# Mutating an antibody Fv against a bacterial DUF4160 domain-containing protein

The target was a bacterial DUF4160 domain-containing protein: MPKLFEYLGIIIMFYSNEHEPIHVHGKFQGMESKAELIIIDGKLVDILIKEVRGKRPLEPAKQKDFKEFVAAFSDQIIQRWIDYFVYHKSITCIHIEGRVKR

The starting Fv, numbered sequentially along each chain, was: VH: EVQLVQSGAEVKKPGESLKISCKGSGYSFKYVLIGWVRQMPGKGLEWMGMIYPNPGTTRYSPSFQGQVTISADKSITTAYLQWSSLKASDTAMYYCARIGIYLSEAIVDPWGQGTLVTVSS VL: DIVMTQTPLSSPVTLGQPASISCRSSQSLYSGGFGNQLSWLQQRPGQPPRLLIYKVSNRFSGVPDRFSGSGAGTDFTLKISRVEAEDVGVYYCMQLGFNPWTFGGGTKVEIK

Predicted complex (target, then binder):
Amino acid sequence: MPKLFEYLGIIIMFYSNEHEPIHVHGKFQGMESKAELIIIDGKLVDILIKEVRGKRPLEPAKQKDFKEFVAAFSDQIIQRWIDYFVYHKSITCIHIEGRVKR
Amino acid sequence: EVQLVQSGAEVKKPGESLKISCKGSGYSFKYVLIGWVRQMPGKGLEWMGMIYPNPGTTRYSPSFQGQVTISADKSITTAYLQWSSLKASDTAMYYCARIGIYLSEAIVDPWGQGTLVTVSS
Amino acid sequence: DIVMTQTPLSSPVTLGQPASISCRSSQSLYSGGFGNQLSWLQQRPGQPPRLLIYKVSNRFSGVPDRFSGSGAGTDFTLKISRVEAEDVGVYYCMQLGFNPWTFGGGTKVEIK
Repeated sequence: MPKLFEYLGIIIMFYSNEHEPIHVHGKFQGMESKAELIIIDGKLVDILIKEVRGKRPLEPAKQKDFKEFVAAFSDQIIQRWIDYFVYHKSITCIHIEGRVKR
Repeated sequence: EVQLVQSGAEVKKPGESLKISCKGSGYSFKYVLIGWVRQMPGKGLEWMGMIYPNPGTTRYSPSFQGQVTISADKSITTAYLQWSSLKASDTAMYYCARIGIYLSEAIVDPWGQGTLVTVSS
Repeated sequence: DIVMTQTPLSSPVTLGQPASISCRSSQSLYSGGFGNQLSWLQQRPGQPPRLLIYKVSNRFSGVPDRFSGSGAGTDFTLKISRVEAEDVGVYYCMQLGFNPWTFGGGTKVEIK
């Protein structure tokens, strides 16, 4: 699955799963969490952070960094999800410098 | 209530330009796609292409690439289908439809009421 | 392009009897991340299309439970358990897993 972003050492990427909401995984030093983006009638109504089966979740500081990034970049994540899964376009990973604003 | 309302029927001559519209209401235009479908008289449905209105990215069916332009104005929740030079073979009913992407599912609902385009000399 | 072949072309049915519509794709519709994105649409006379079934077997909101969908890979079926007068129209399968998205040729259901 393609890498989308690298942010503060966290690799943000898609996983293929036909039974889940639009989601991204955050991976850091063998730890992993996922974020589900809940969209109802074209509106993002929630971002749910979940554990990944068989993986240790991101530590609290990295989990906070991951959550803040997904919230700040939700538009671009959804655009890239559409580009990849709906339009069948290639995705290029983007390195994000510095911290995102809330 | 979620609705798509299309512009009215058009009677045109070959070579004329045309831009028909599909206005959405009752939902956010932000995280959906709008698609366009042609139905020639007495025929089935044909997928023409779609647009993700913000930032305006499109994907066309190859047989319609270069034949029409799909665009959107997110400030008034409206998608457009446009011809620079109509042909008699463009005579058809044109539908727009919303494509919602929920839980990794493509949901094509609602549909507009249709715009009949008649091109004759 | 994925060719969607519907059978029968026309299905005259006695009121209250079942109808079954087949849709066959020229290649598997399984798409990683989306699964089998096969939808069924109904177009009543003089009306726009309306969604009945999405992702093979999920009834859309407001669709009566006499409609059911099944299948996988290349073979898909729409069933109407007891045909009613309001079910008259043309039914289309549609694949949404691979560009370009394509429709079947349609099946006309009519009361005999």

All structures and outcomes here came from computational prediction, and none was measured in an experiment.

1. Heavy-chain T57I lowered predicted affinity relative to the starting design, which remained the parent. In CDR-H2, Thr57 had made a backbone hydrogen bond to target Tyr87. Isoleucine keeps that backbone but replaces a small polar side chain with a larger, nonpolar one. The mutant could not be placed reliably on the target, so the cause of the loss was unclear.

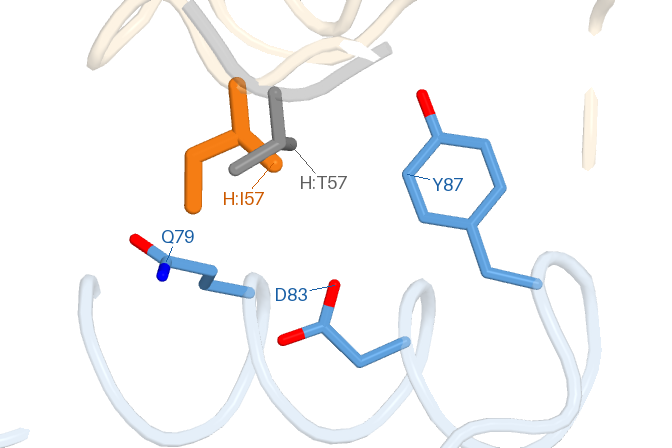
Heavy-chain T57I is shown near target Gln79, Asp83 and Tyr87, with the old side chain gray, the new one orange and target residues blue. Only one of the repeated predictions is pictured each time, with dashes for its possible hydrogen bonds; the text follows the consensus of the predictions, so the two can differ.

2. Heavy-chain Y31N came out behind the parent in the prediction and was dropped. Tyr31 of CDR-H1 had nestled among target Ile39, Gly42, Lys43, Leu44, Asp75 and Ile78, hydrogen-bonding to Asp75 and, backbone to backbone, to Gly42. Asparagine was probably too small and polar to fill this partly hydrophobic site, although its own pose was uncertain.

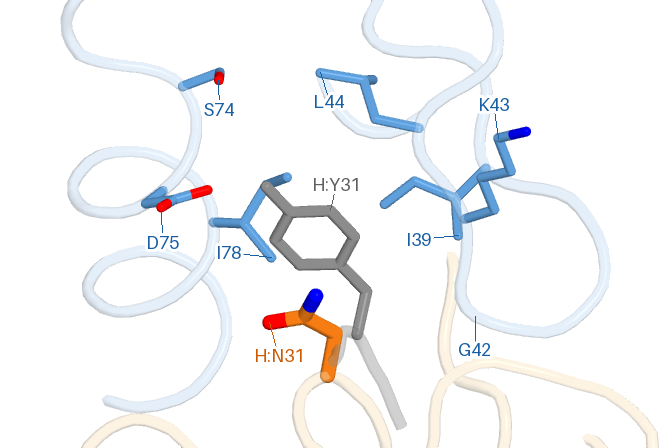
Heavy-chain Y31N is laid onto the parent's pose, among target Ile39, Gly42, Lys43, Leu44, Ser74, Asp75 and Ile78.

3. With light-chain F34L, predicted affinity rose, and this design became the parent. Phe34 in CDR-L1 had rested against target Trp81, Phe85 and Val86. Leucine kept only Phe85, while heavy-chain Ile101 gained contact with target Ile82. A less bulky hydrophobic side chain may have let the neighboring loops settle better against the target helix.

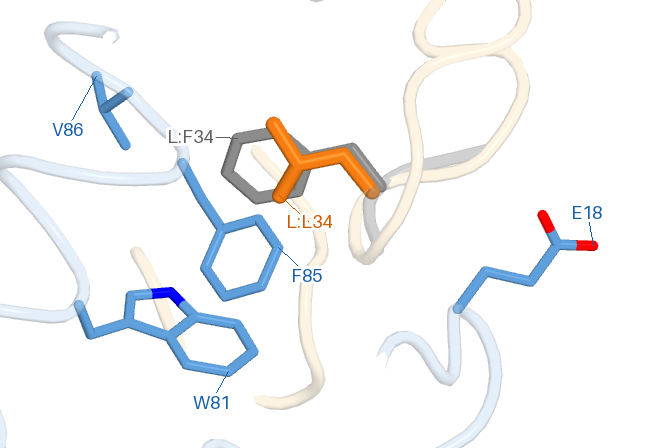
Light-chain F34L is shown with target Glu18, Trp81, Phe85 and Val86.

4. Predicted affinity fell sharply with heavy-chain I51R, which was discarded. Ile51 in CDR-H2 had only grazed target Tyr87, and the arginine design had no dependable pose. This position usually points into the antibody's core, so a long, charged side chain may have disturbed the support beneath the loop.

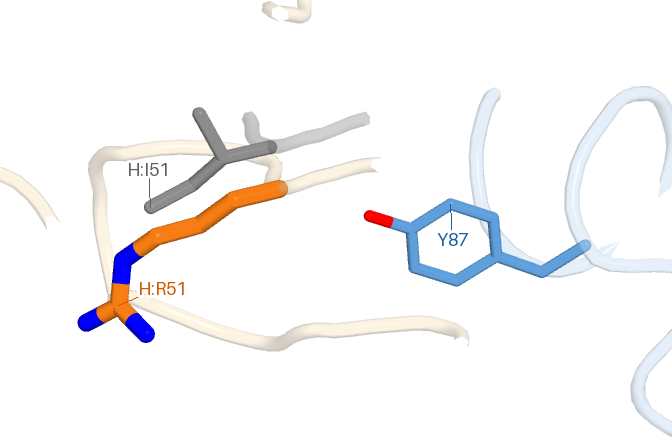
Heavy-chain I51R is shown with target Tyr87.

5. Heavy-chain P55G came out ahead in the prediction and was carried forward. Both proline and glycine merely brushed target Gln79. Elsewhere, heavy-chain Tyr102 gained packing against target Glu20, Pro21 and Ile22, while heavy-chain Tyr27, Leu33 and Met50 lost contacts. Removing proline's rigid ring may have relaxed CDR-H2 and let the Fv sit differently.

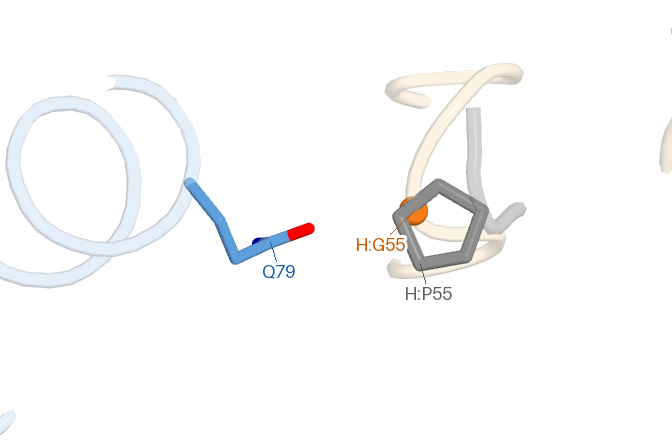
Heavy-chain P55G appears beside target Gln79.

6. Heavy-chain Y31F/Y52W fell far behind in the prediction, and neither mutation was kept. Lacking the hydroxyl, Phe31 lost the hydrogen bond to target Asp75, and it no longer touched target Lys43 or Leu44. Trp52 retained target Gln79 and Ile82 and added Tyr87, but heavy-chain Leu103 and Ser104 lost hydrogen bonds to target Glu20. Either the missing hydroxyl or the larger ring could have been responsible.

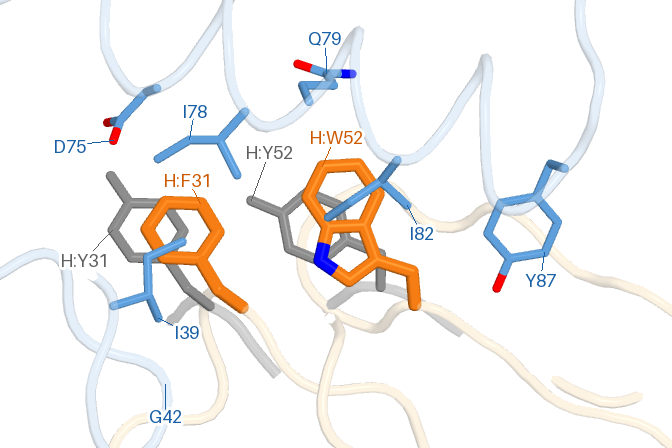
Heavy-chain Y31F/Y52W is shown with target Ile39, Gly42, Asp75, Ile78, Gln79, Ile82 and Tyr87.

7. Light-chain L34V left predicted affinity about level, so leucine stayed. In this parent, Leu34 made only glancing contact with target His19, and valine did the same. Together with design 3, this suggested that the position suited an aliphatic side chain smaller than phenylalanine, with little preference between these two shapes.

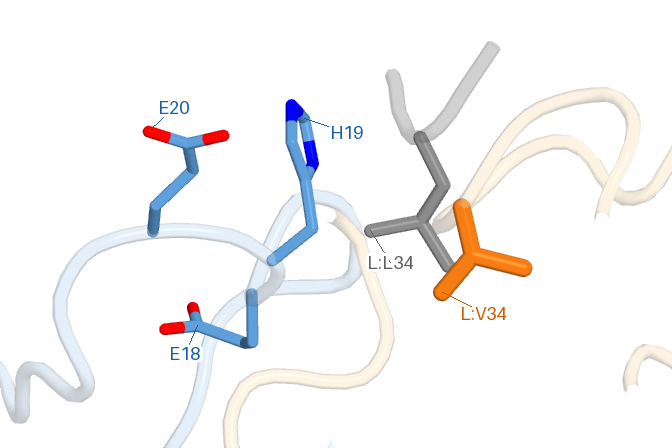
Light-chain L34V appears with target Glu18, His19 and Glu20.

8. Light-chain G33R raised predicted affinity and gave the next parent. Gly33 had scarcely reached target His19, whereas arginine lay against target Tyr84, Phe85 and His88 and hydrogen-bonded to the Tyr84 backbone. Its long, positively charged side chain plausibly suited the aromatic rings and exposed carbonyls at the helix end. Heavy-chain Tyr27, Leu33 and Met50 regained their contacts, though CDR-H3 gave up some with target Glu20 and Leu37.

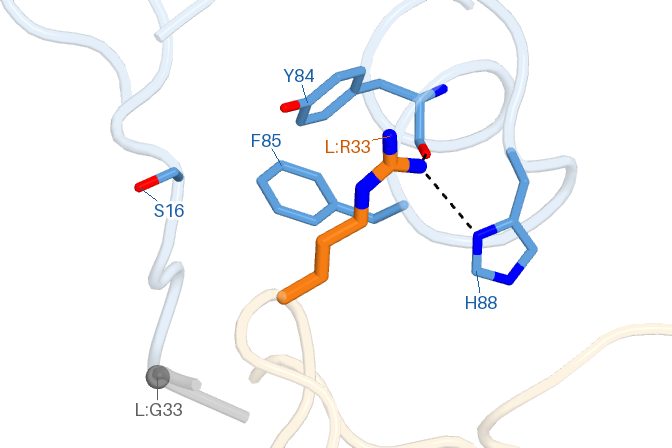
Light-chain G33R is shown with target Ser16, Tyr84, Phe85 and His88, with the earlier binder laid onto the new pose.

9. Heavy-chain I51L came out behind in the prediction and was set aside. Either residue made only marginal contact with target Tyr87. Heavy-chain Tyr102 gained contacts, but heavy-chain Leu33 and Met50 lost packing on the target helix, and light-chain Arg33 lost its bond to target Tyr84. As in design 4, isoleucine's shape seemed to matter indirectly, perhaps by positioning its neighbors.

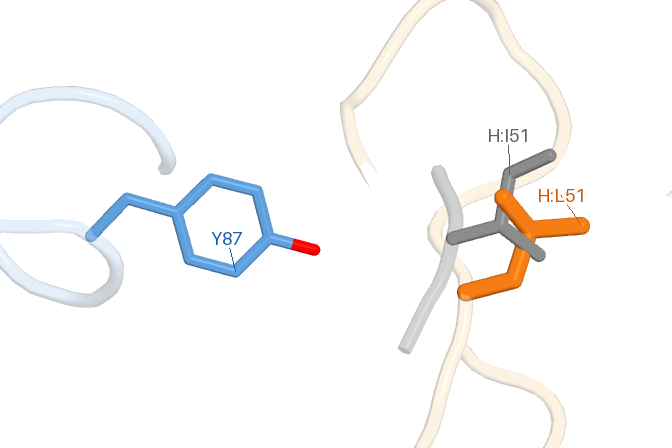
Heavy-chain I51L appears with target Tyr87.

10. With heavy-chain T57S/light-chain N99G, predicted affinity fell, and the parent was retained. Ser57 preserved threonine's hydrogen bonds to target Gln79 and Tyr87. In CDR-L3, Gly99 lost asparagine's packing against target His88, and light-chain Arg33 also let go of target Tyr84. These losses pointed toward the light-chain mutation, but it was never tested alone.

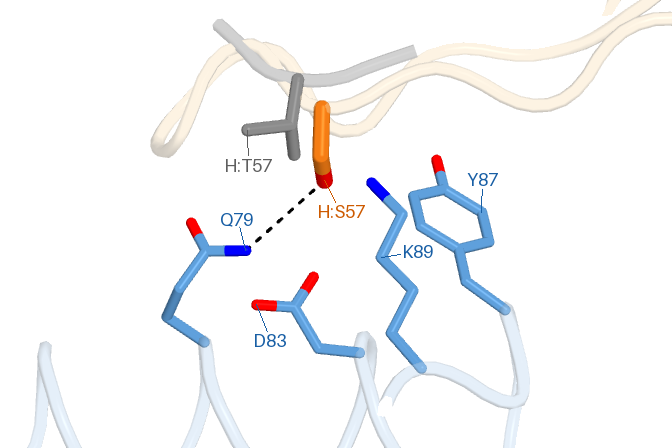
Heavy-chain T57S is shown with target Gln79, Asp83, Tyr87 and Lys89.

11. Heavy-chain R98K/L103I lowered predicted affinity and was not kept. Arg98 had formed a salt bridge with target Asp41, which the shorter lysine failed to maintain despite its matching charge. Ile103 touched target Val86, whereas Leu103 had met target Glu20 and Pro21. Heavy-chain Ser28 and light-chain Arg33 also lost hydrogen bonds. The salt bridge was a likely cost, though the two mutations' effects could not be separated.

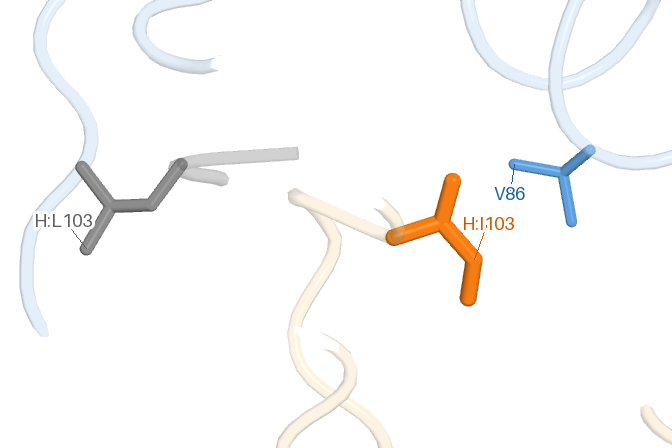
Heavy-chain L103I is shown with target Val86, with the earlier binder laid onto the new pose.

12. Heavy-chain Y27V/light-chain G32S finished roughly even in the prediction, leaving the parent in place. Val27 gave up tyrosine's contact with target Asp41, and Ser32 lost glycine's faint touch on target Ser16. Gains at heavy-chain Thr57 and Tyr102 accompanied losses at heavy-chain Ser28, Leu33 and Met50. Both mutations may have been tolerated, or their effects may have canceled.

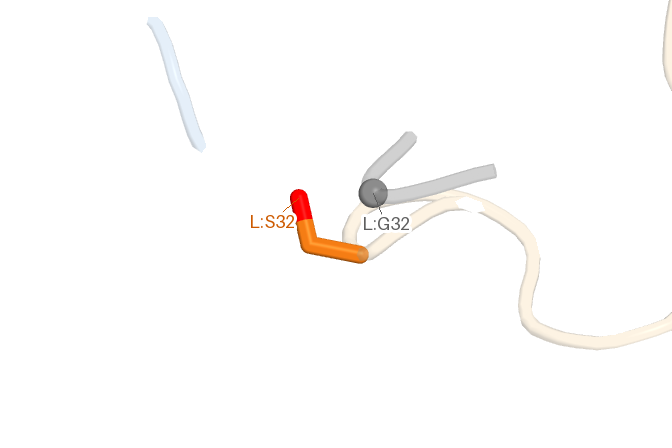
Light-chain G32S is shown with the earlier binder laid onto the new pose and no target residue near enough to draw.

13. Light-chain G32I brought a large fall in predicted affinity and was rejected. Glycine had sat at the edge of contact with target Ser16, but isoleucine met target Val86, and the Fv adopted a different pose. A bulky, branched residue may have forced a rearrangement of CDR-L1 that the smaller serine had not required.

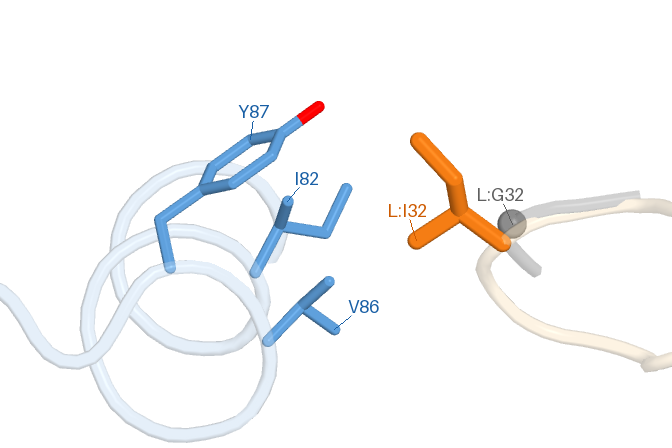
Light-chain G32I appears with target Ile82, Val86 and Tyr87, with the earlier binder laid onto the new pose.

14. Predicted affinity hardly moved with heavy-chain R59N, and arginine was retained. Asparagine still leaned on target Tyr87 but lost arginine's hydrogen bond to that residue's backbone. Heavy-chain Tyr102 gained contacts as heavy-chain Tyr27 and light-chain Arg33 lost some. Neither length nor positive charge appeared essential at this CDR-H2 position.

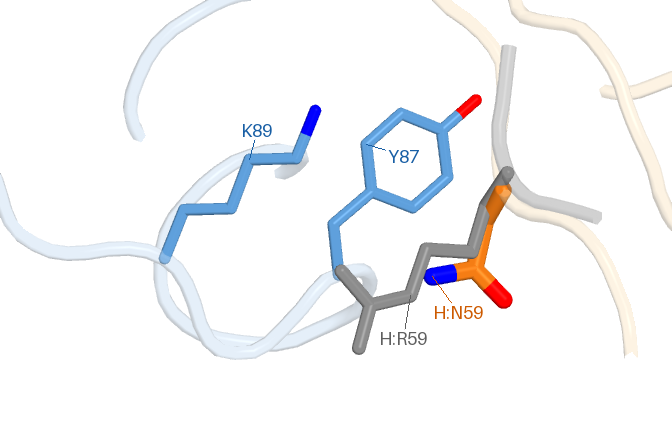
Heavy-chain R59N is shown with target Tyr87 and Lys89.

15. Heavy-chain Y102G came out ahead in the prediction and became the parent. Tyr102 in CDR-H3 had only skimmed target Ile39, while glycine lay lightly against target Glu20, Pro21, Ile22 and Trp81. Light-chain Tyr30 gained a hydrogen bond to target Glu18, and light-chain Arg33 and Leu34 engaged target Asn17, although light-chain Asn99 lost target His88. Removing an underused ring may have let the Fv approach this target loop more closely.

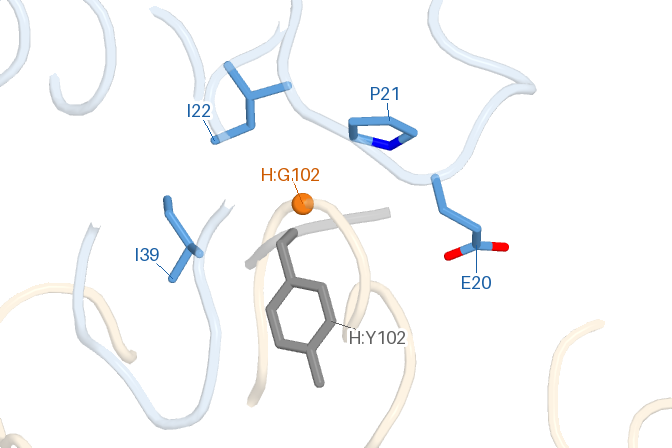
Heavy-chain Y102G appears with target Glu20, Pro21, Ile22 and Ile39.

16. Heavy-chain S28R reduced predicted affinity, so serine stayed. Ser28 in CDR-H1 had hydrogen-bonded to the backbones of target Asp41 and Gly42. Arginine lost these bonds and placed its positive charge beside target Lys43. Charge repulsion and a poorer fit against the tight turn probably both contributed.

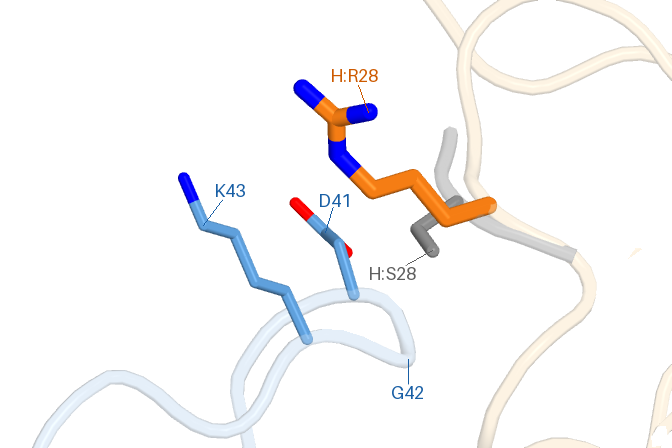
Heavy-chain S28R is shown with target Asp41, Gly42 and Lys43.

17. Predicted affinity rose with heavy-chain L103G/A106L, and both mutations were carried forward. Gly103 traded leucine's packing on target Glu20 and Pro21 for light contacts along that loop and with target Trp81. Leu106 just reached target Trp81 and Val86, where alanine had made no lasting contact. Heavy-chain Gly102 gained a backbone hydrogen bond with target Ile22, and heavy-chain Ser104 engaged target Glu18, while heavy-chain Leu33 and Ile101 lost some packing. The pair may have reshaped CDR-H3 to follow the target's backbone.

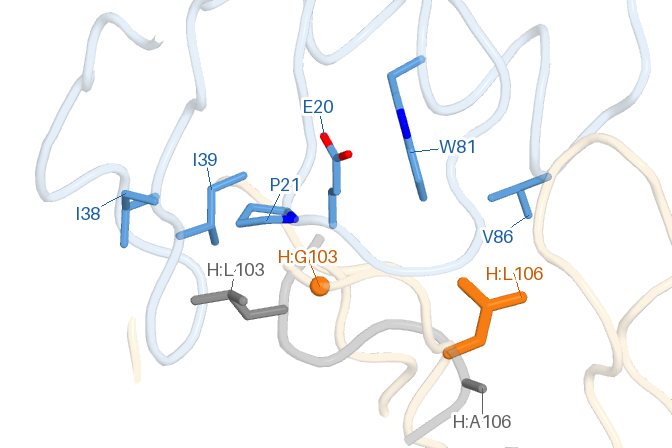
Heavy-chain L103G/A106L is shown with target Glu20, Pro21, Ile38, Ile39, Trp81 and Val86.

18. Light-chain Y30T made no clear difference to predicted affinity and was not adopted. Tyr30 in CDR-L1 had packed against target Glu18 and hydrogen-bonded to it, while the shorter threonine hardly reached it. That interaction seemed dispensable, perhaps because other antibody residues also held Glu18.

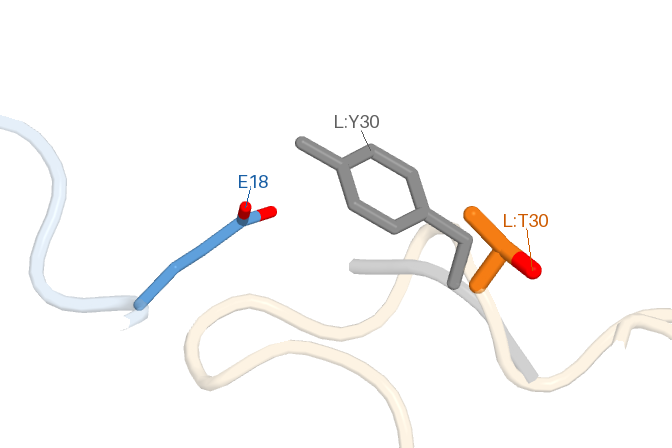
Light-chain Y30T appears with target Glu18.

Design 17 was the best overall, with a confidently modeled interface, and came out far ahead of the start in the prediction. It carried heavy-chain P55G/Y102G/L103G/A106L and light-chain G33R/F34L.

Its sequence was: VH: EVQLVQSGAEVKKPGESLKISCKGSGYSFKYVLIGWVRQMPGKGLEWMGMIYPNGGTTRYSPSFQGQVTISADKSITTAYLQWSSLKASDTAMYYCARIGIGGSELIVDPWGQGTLVTVSS VL: DIVMTQTPLSSPVTLGQPASISCRSSQSLYSGRLGNQLSWLQQRPGQPPRLLIYKVSNRFSGVPDRFSGSGAGTDFTLKISRVEAEDVGVYYCMQLGFNPWTFGGGTKVEIK

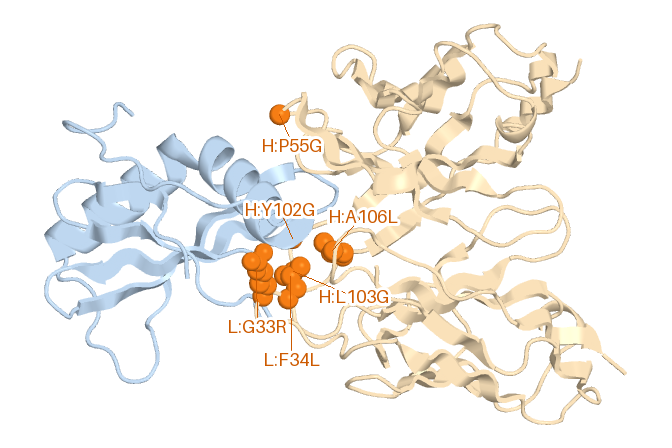
The whole final complex is shown with the target pale blue, the binder pale orange and side chains that differ from the start as orange spheres.

Around the target's Asp41 turn, the predictions favored a small polar residue at heavy-chain position 28, a tyrosine at 31 that both packed and hydrogen-bonded, and probably the salt-bridging arginine at 98. Along the target helix from Gln79 to Tyr87, heavy-chain Leu33, Met50, Tyr52 and Ile101 and light-chain Trp101 supplied hydrophobic contact, and heavy-chain Thr57 added hydrogen bonds. Near the helix end, the predictions preferred arginine at light-chain position 33 and a modest aliphatic residue at 34. Against the target loop from Asn17 to Ile22, they favored a CDR-H3 that bonded through its backbone, with glycine at heavy-chain position 102 and the Gly103/Leu106 pair. Glycine was also preferred to proline at heavy-chain position 55.

The predictions disfavored arginine next to target Lys43, a bulky branched residue at light-chain position 32, and every design that replaced heavy-chain Tyr31, Ile51 or Thr57. Overall, they rewarded keeping well-fitted anchors, reaching the helix end with a long side chain, and trimming bulk where antibody and target backbones could meet.